User: The target is a MarR family DNA-binding transcriptional regulator from Fulvimarina manganoxydans. Where does my 73-residue minibinder sit on it?

Target: MAQEQELELAFAVLKTSEAMRRFVAHAYSDVGIDFNDIRILYRLFMFDGQSQSQLATVLELDPMTMSRCASRMEGLDLVRRETAATDFRVKRLFLTAKAHGLKEMLKPRSEQVLDRVLAGISDADLEELNGCVERLCQNGATLS

Starting binder: KKKKKKSSTDSKIEDFLDNFDPLKSAGKIFMDLLEAMAKFAGNSKKAKKLVKVFEKLFELLGKLAKKFEKKAK

Modelled complex:
């Protein structure tokens, strides 16, 4: 039945997304930081010195969760917080020397995680999948 | 008023609707991390394509969720 096939596709997408998230969390479990700490670290590797509020907005973390993560990472000596000279309400996070040391360990691990996630998937496979998804989206738009 | 026992399909629809918003948010957050990791590692091309595919799939799931919510009313 078409309705059950739609539900099967929906659950397959949701299960795949959750399995990928658990795989990433497991791949970094020995570092001793949680999933949100990893997200903050990678963001700071790209853009060091972002404000705590900028990070919370980009990462879709509520202020309490962001504050807890920042305090935990500060306690682990992974970040330091600096109050902006022009606005005492602005706190910027900067990577420490310890965090930069983790960067060298995390870079090959990021490559491993990406290779495992994309294992057996070619560029042609991705193009075909994208085309199939576009057709499904187009068909859904014309069905009333 | 007697409740009719739910079919396997009706139970799956309810489960999908209950889990869609939390899993959609988690999926988007994971895809943002995957893209960031790809940029950090310097191997972003395949990861960006995968992120785009999942974004389209989550849009499709949103349309299905809307469809099923209308049927539940």
């Amino acid at each position: 039945m078409a309705q059950e096939q739609e539900l099967e596709l929906a659950f397959a997408v949701l299960k795949t997304s959750e399995a990928m998230r658990r795989f990433v969390a497991h791949a970094y479990s020995d570092v001793g930081i949680d999933f949100n700490d990893i997200r903050i670290l990678y963001r700071l590797f790209m853009f060091d010195g972002q404000s705590q509020s900028q990070l919370a907005t980009v990462l879709e973390l509520d202020p309490m969760t962001m504050s807890r993560c920042a305090s935990r990472m500060e306690g682990l000596d992974l970040v330091r917080r600096e109050t902006a000279a022009t606005d005492f309400r602005v706190k910027r996070l900067f990577l420490t020397a310890k965090a930069h040391g983790l960067k060298e360990m995390l870079k090959p691990r990021s490559e491993q995680v990406l290779d495992r996630v994309l294992a057996g998937i070619s560029d042609a496979d991705l193009e075909e999948l994208n085309g199939c998804v576009e057709r499904l989206c187009q068909n859904g738009a014309t069905l009333s | 008023k007697k409740k009719k026992k739910k079919s396997s399909t009706d139970s799956k629809i309810e489960d999908f609707l209950d889990n869609f918003d939390p899993l959609k948010s988690a999926g988007k957050i994971f895809m943002d991390l995957l893209e960031a990791m790809a940029k950090f590692a310097g191997n972003s091309k395949k990861a960006k394509k995968l992120v785009k595919v999942f974004e389209k799939l989550f849009e499709l799931l949103g349309k299905l969720a809307k469809k099923f919510e209308k049927k539940a009313k």

Model: Its two helices cover a largely helical site, where hydrophobic side chains are interspersed with charged ones. All structures and outcomes here are computed predictions, untested by experiment.

User: What happens with leucine in place of the binder's Asn19?

Model: This candidate is a far better predicted binder and becomes the current lead. Asparagine has no stable partner, while leucine grazes target Phe11. That seems little for such a gain, though binder Leu23 also reaches target Glu18, and binder Asp32 pairs with target Arg39.

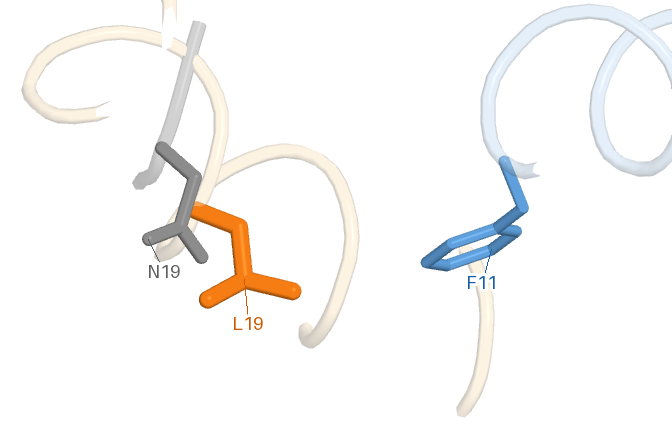
Leucine in place of Asn19 beside target Phe11, with the old side chain gray, the new orange and target residues blue. The close-ups each come from a single predicted structure, whose polar contacts are dashed; the text goes by what most predictions agree on, which may be fewer bonds.

User: And glutamine in place of Ala47, with glycine in place of Phe58?

Model: The pair is far inferior by the score and is dropped. Ala47 brushes target Leu114 and Leu118, and Phe58 rests on target Val13, Leu14 and Ser17; neither replacement holds a contact. Glycine may also destabilize the helix.

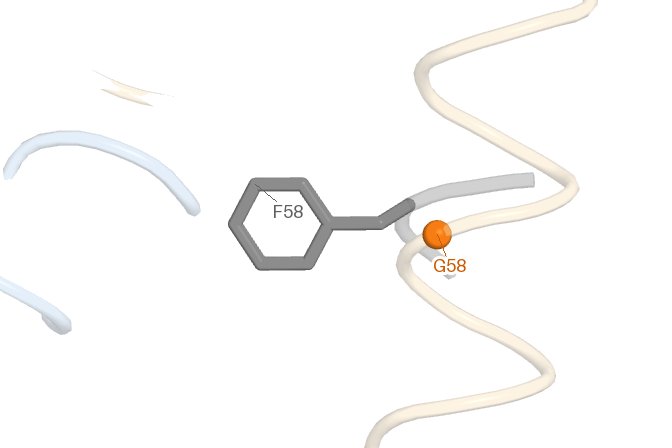
Glycine in place of Phe58, with the old binder overlaid on the new pose.

User: What about alanine in place of Lys56 and methionine in place of Phe68?

Model: They underperform badly in silico, so the current lead stays. Alanine gives up lysine's hydrogen bond to target Asn130 and salt bridge to Glu134. Methionine keeps target Leu7 but loses Gln3. Either edit could be responsible.

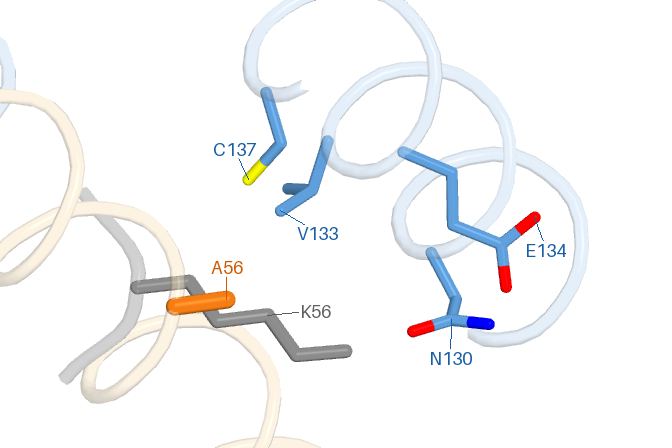
Alanine in place of Lys56, near target Asn130, Val133, Glu134 and Cys137.

User: Serine in place of Lys12, plus isoleucine in place of Leu57?

Model: This is a far poorer predicted binder and is discarded. In the current lead, Lys12 pairs with target Glu4, and Leu57 lies against target Val13 and Val133. The candidate cannot be placed reliably, so its contacts are unknown.

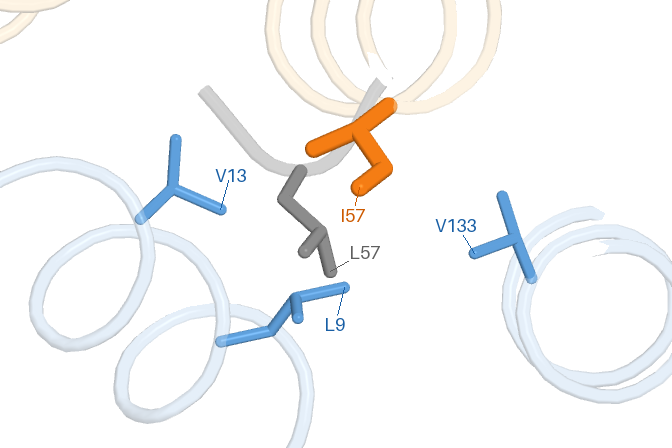
Isoleucine in place of Leu57, with target Leu9, Val13 and Val133.

User: How do arginine in place of Ala26 and tyrosine in place of Phe68 fare?

Model: They are superior by the score, and both join the current lead. Where alanine only skims the target, arginine forms a salt bridge with its Glu18 and lies along its Arg21, despite the like charge. Tyrosine preserves the ring's contacts with target Gln3 and Leu7 and adds a hydrogen bond to Glu6. The credit cannot be divided.

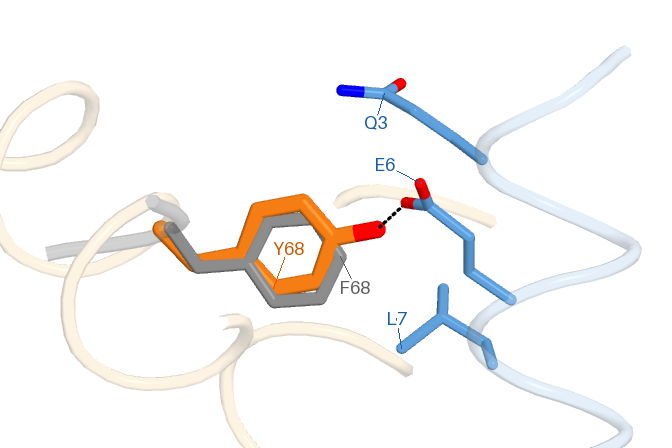
Tyrosine in place of Phe68, beside target Gln3, Glu6 and Leu7.

User: Glutamate in place of Ala38, with tryptophan in place of Leu50?

Model: That is predicted to be severely damaging, and neither is kept. Glutamate, like alanine, grazes target Leu114, while tryptophan extends from target Leu118 to Ile121 and Leu126. Crowding, or a charge beside hydrophobic surface, may outweigh the added contact.

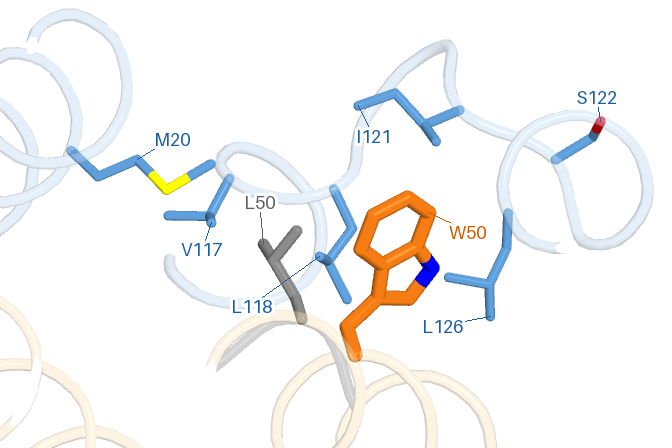
Tryptophan in place of Leu50, near target Leu118, Ile121 and Leu126.

User: What does methionine in place of Phe58 do?

Model: It greatly underperforms the current lead in silico and is dropped. The ring lies against target Leu14 and Ser17, whereas methionine finds no lasting contact. A flexible chain presumably fills this space less well.

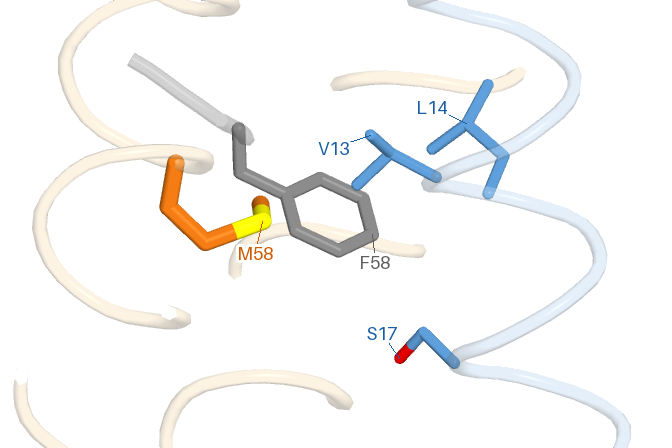
Methionine in place of Phe58, with target Val13, Leu14 and Ser17.

User: And tyrosine in place of Lys46, with tryptophan in place of Leu60?

Model: The candidate is inferior by the score and is set aside. Tyrosine retains lysine's packing but loses its hydrogen bond to the backbone of target Ile121. Tryptophan keeps target Leu136 and Cys137 and adds Glu6, Leu9 and Ala10, yet binder Phe54 leaves target Val13 and Thr16, suggesting a disturbed fit.

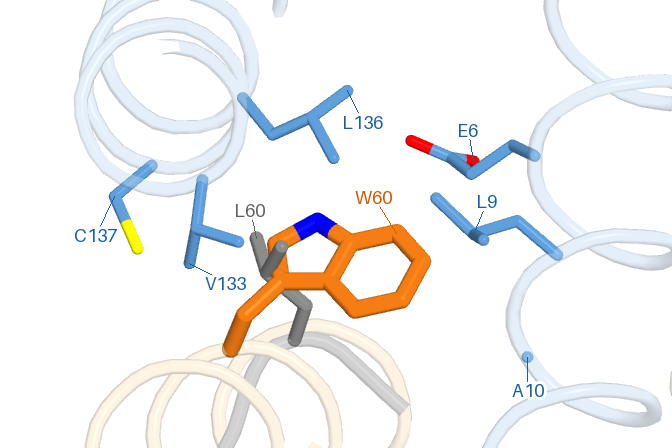
Tryptophan in place of Leu60, among target Glu6, Leu9, Ala10, Leu136 and Cys137.

User: Leucine in place of Phe30?

Model: The edit is predicted to be advantageous and enters the current lead. Both side chains meet target Met20, Arg21, Val24 and Phe35, while binder Phe58 eases away from target Ser17. The contacts do not explain the gain.

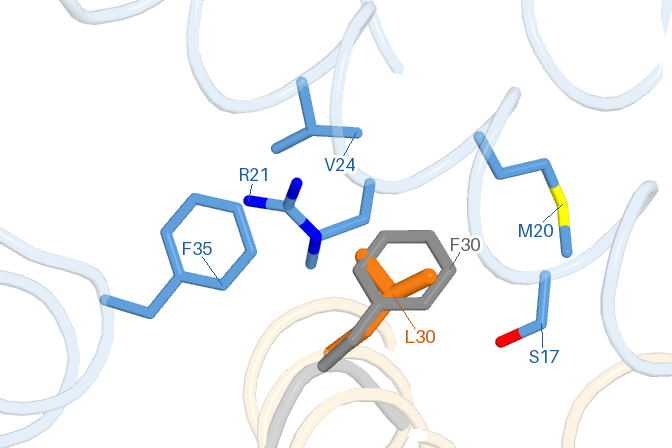
Leucine in place of Phe30, among target Met20, Arg21, Val24 and Phe35.

User: How about glutamine in place of Leu23?

Model: It gives a much poorer predicted binder, so leucine stays. Leu23 sits against target Leu14 and Glu18, and glutamine holds neither. A polar amide probably makes a poor cover for that target leucine.

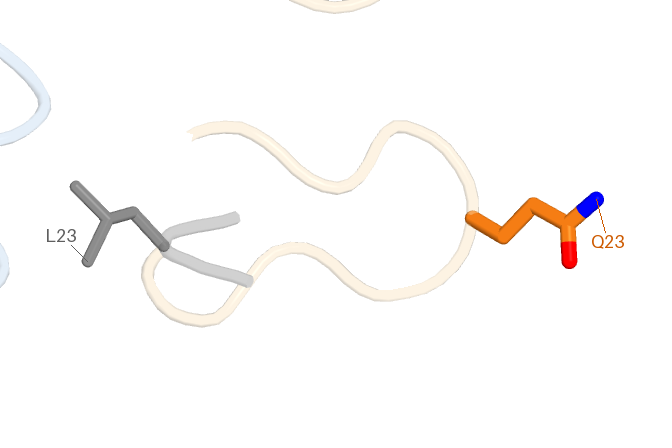
Glutamine in place of Leu23, with the old binder overlaid on the new pose.

User: Leucine in place of Thr9, together with tyrosine in place of Leu60?

Model: The pair is predicted to be tolerated, with no clear gain, and is not adopted. Leucine settles against target Gln3 and Glu4, which threonine only brushes. Tyrosine keeps target Leu136 and trades Cys137 for Gly140.

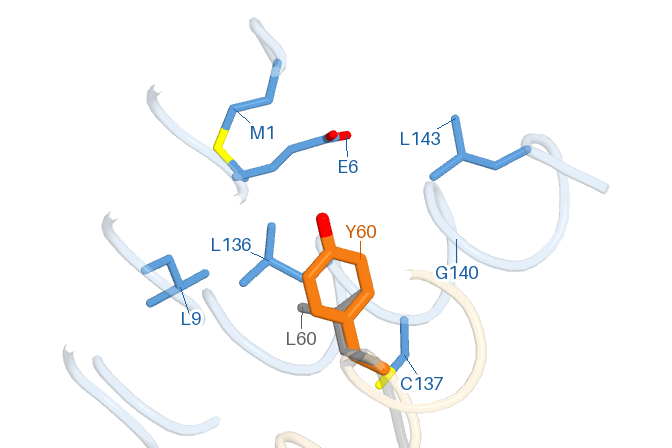
Tyrosine in place of Leu60, near target Leu136, Cys137 and Gly140.

User: What of tyrosine in place of Val53 and phenylalanine in place of Lys67?

Model: They underperform in silico, leaving the current lead unchanged. Tyrosine meets target Leu129 and Asn130, as valine does. Phenylalanine exchanges a salt bridge with target Glu6 for contact with Leu143, and binder Lys49 loses its bridge to target Glu127. Those lost charge pairs may explain the decline.

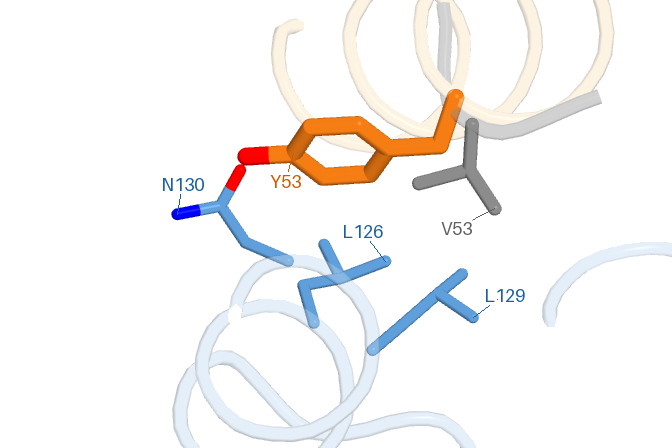
Tyrosine in place of Val53, beside target Leu126, Leu129 and Asn130.

User: Valine in place of Phe16, and lysine in place of Phe54?

Model: By the score this is far inferior, and both rings stay. Phe16 spans target Leu7, Ala10, Phe11 and Leu14, whereas valine scarcely reaches Leu7. Lysine abandons Phe54's contacts with target Val13, Thr16 and Met20. Lost hydrophobic burial is the likely cost.

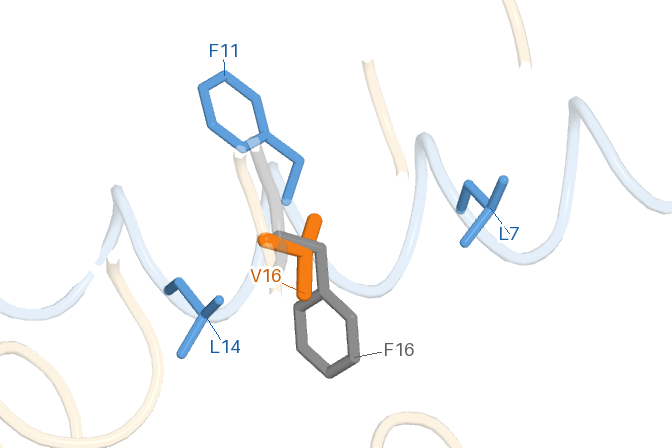
Valine in place of Phe16 near target Leu7, Phe11 and Leu14, with the old binder overlaid on the new pose.

User: And methionine in place of both Leu33 and Phe58?

Model: The result is a poorer predicted binder and is not kept. Binder position 33 retains target Phe35 and Ile38 but swaps Arg39 for Tyr28. At 58, faint contacts with target Val13 and Leu14 persist, while Ser17 slips away. That edit is the likelier cause, since it is damaging alone in an earlier candidate.

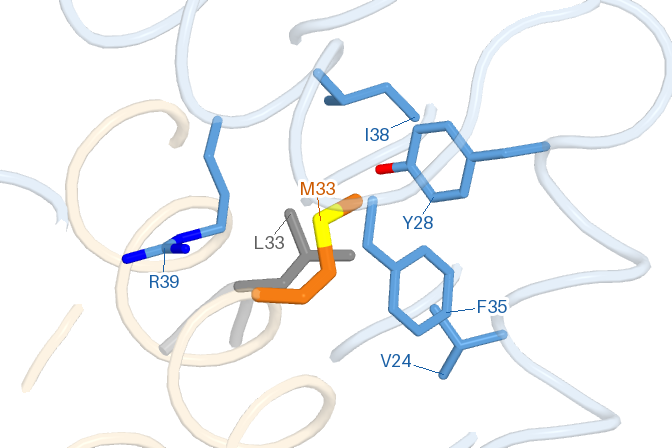
Methionine in place of Leu33, among target Tyr28, Phe35, Ile38 and Arg39.

User: What about tyrosine in place of Leu60 by itself?

Model: It is about level by the score, so leucine remains. Tyrosine holds target Leu136 and lets go of Cys137, which suggests some latitude here.

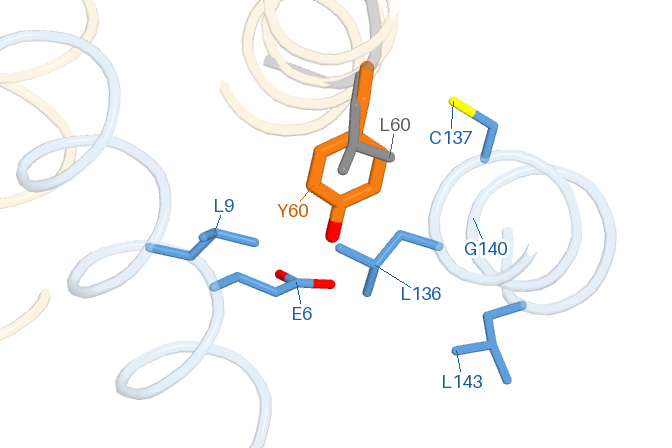
Tyrosine in place of Leu60, with target Glu6, Leu9, Leu136 and Cys137.

User: Glutamine in place of Phe58?

Model: This is predicted to be highly damaging and is rejected. The ring only skims target Val13, Leu14 and Ser17 in the current lead, and glutamine makes no stable contact. Salt bridges to target Glu4 and Arg39 also vanish, so the ring may support the wider fit.

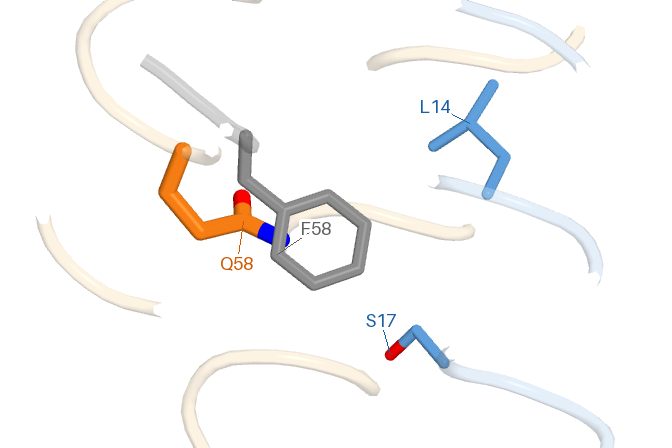
Glutamine in place of Phe58, with target Leu14 and Ser17.

User: And glutamine in place of Lys71?

Model: It roughly matches the current lead in silico and is not carried forward. A glancing contact with target Gln3 becomes a hydrogen bond, perhaps offset by lost polar contacts with target Glu4 and Lys107.

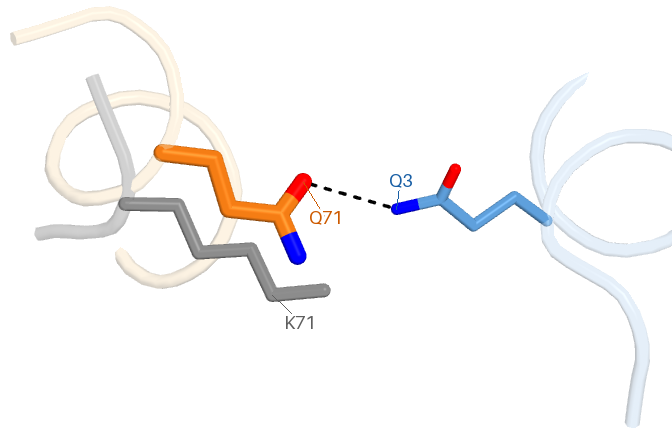
Glutamine in place of Lys71, beside target Gln3.

User: Which design comes out best overall?

Model: The one with leucine in place of Asn19, arginine in place of Ala26, leucine in place of Phe30 and tyrosine in place of Phe68. It is a far better predicted binder than the start, with a confidently modelled interface.

Its sequence: KKKKKKSSTDSKIEDFLDLFDPLKSRGKILMDLLEAMAKFAGNSKKAKKLVKVFEKLFELLGKLAKKYEKKAK

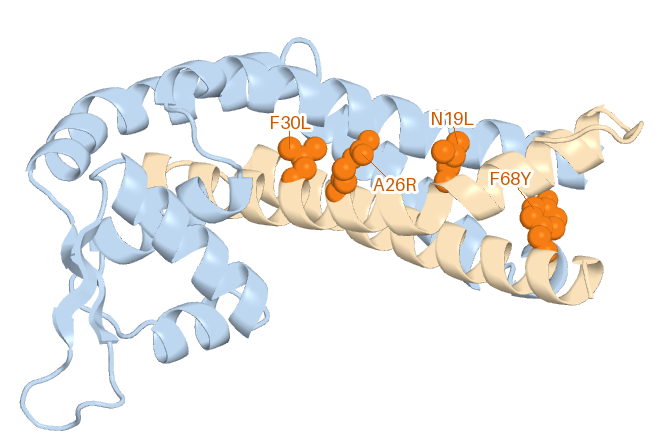
The whole final complex, with the target pale blue, the binder pale orange and side chains that differ from the start as orange spheres.

User: So what does this target want from a binder?

Model: The predictions favor hydrophobic cover for the target helix running through Leu7, Phe11, Leu14 and Met20. Single edits support leucine at binder positions 19, 23 and 30, and phenylalanine at 58; the case for Phe16 and Phe54 rests on a paired edit. Around that core, combined edits favor polar partners: binder Arg26 for target Glu18, Lys56 for target Asn130 and Glu134, Lys67 and Tyr68 for target Glu6, and Lys46 for the target backbone at Ile121.

They argue against glycine, methionine or glutamine at binder position 58, and against making core residues polar. Extra bulk is no sure remedy: tyrosine is tolerated at 60, but candidates with tryptophan at 50 or 60 fall behind despite reaching more of the target.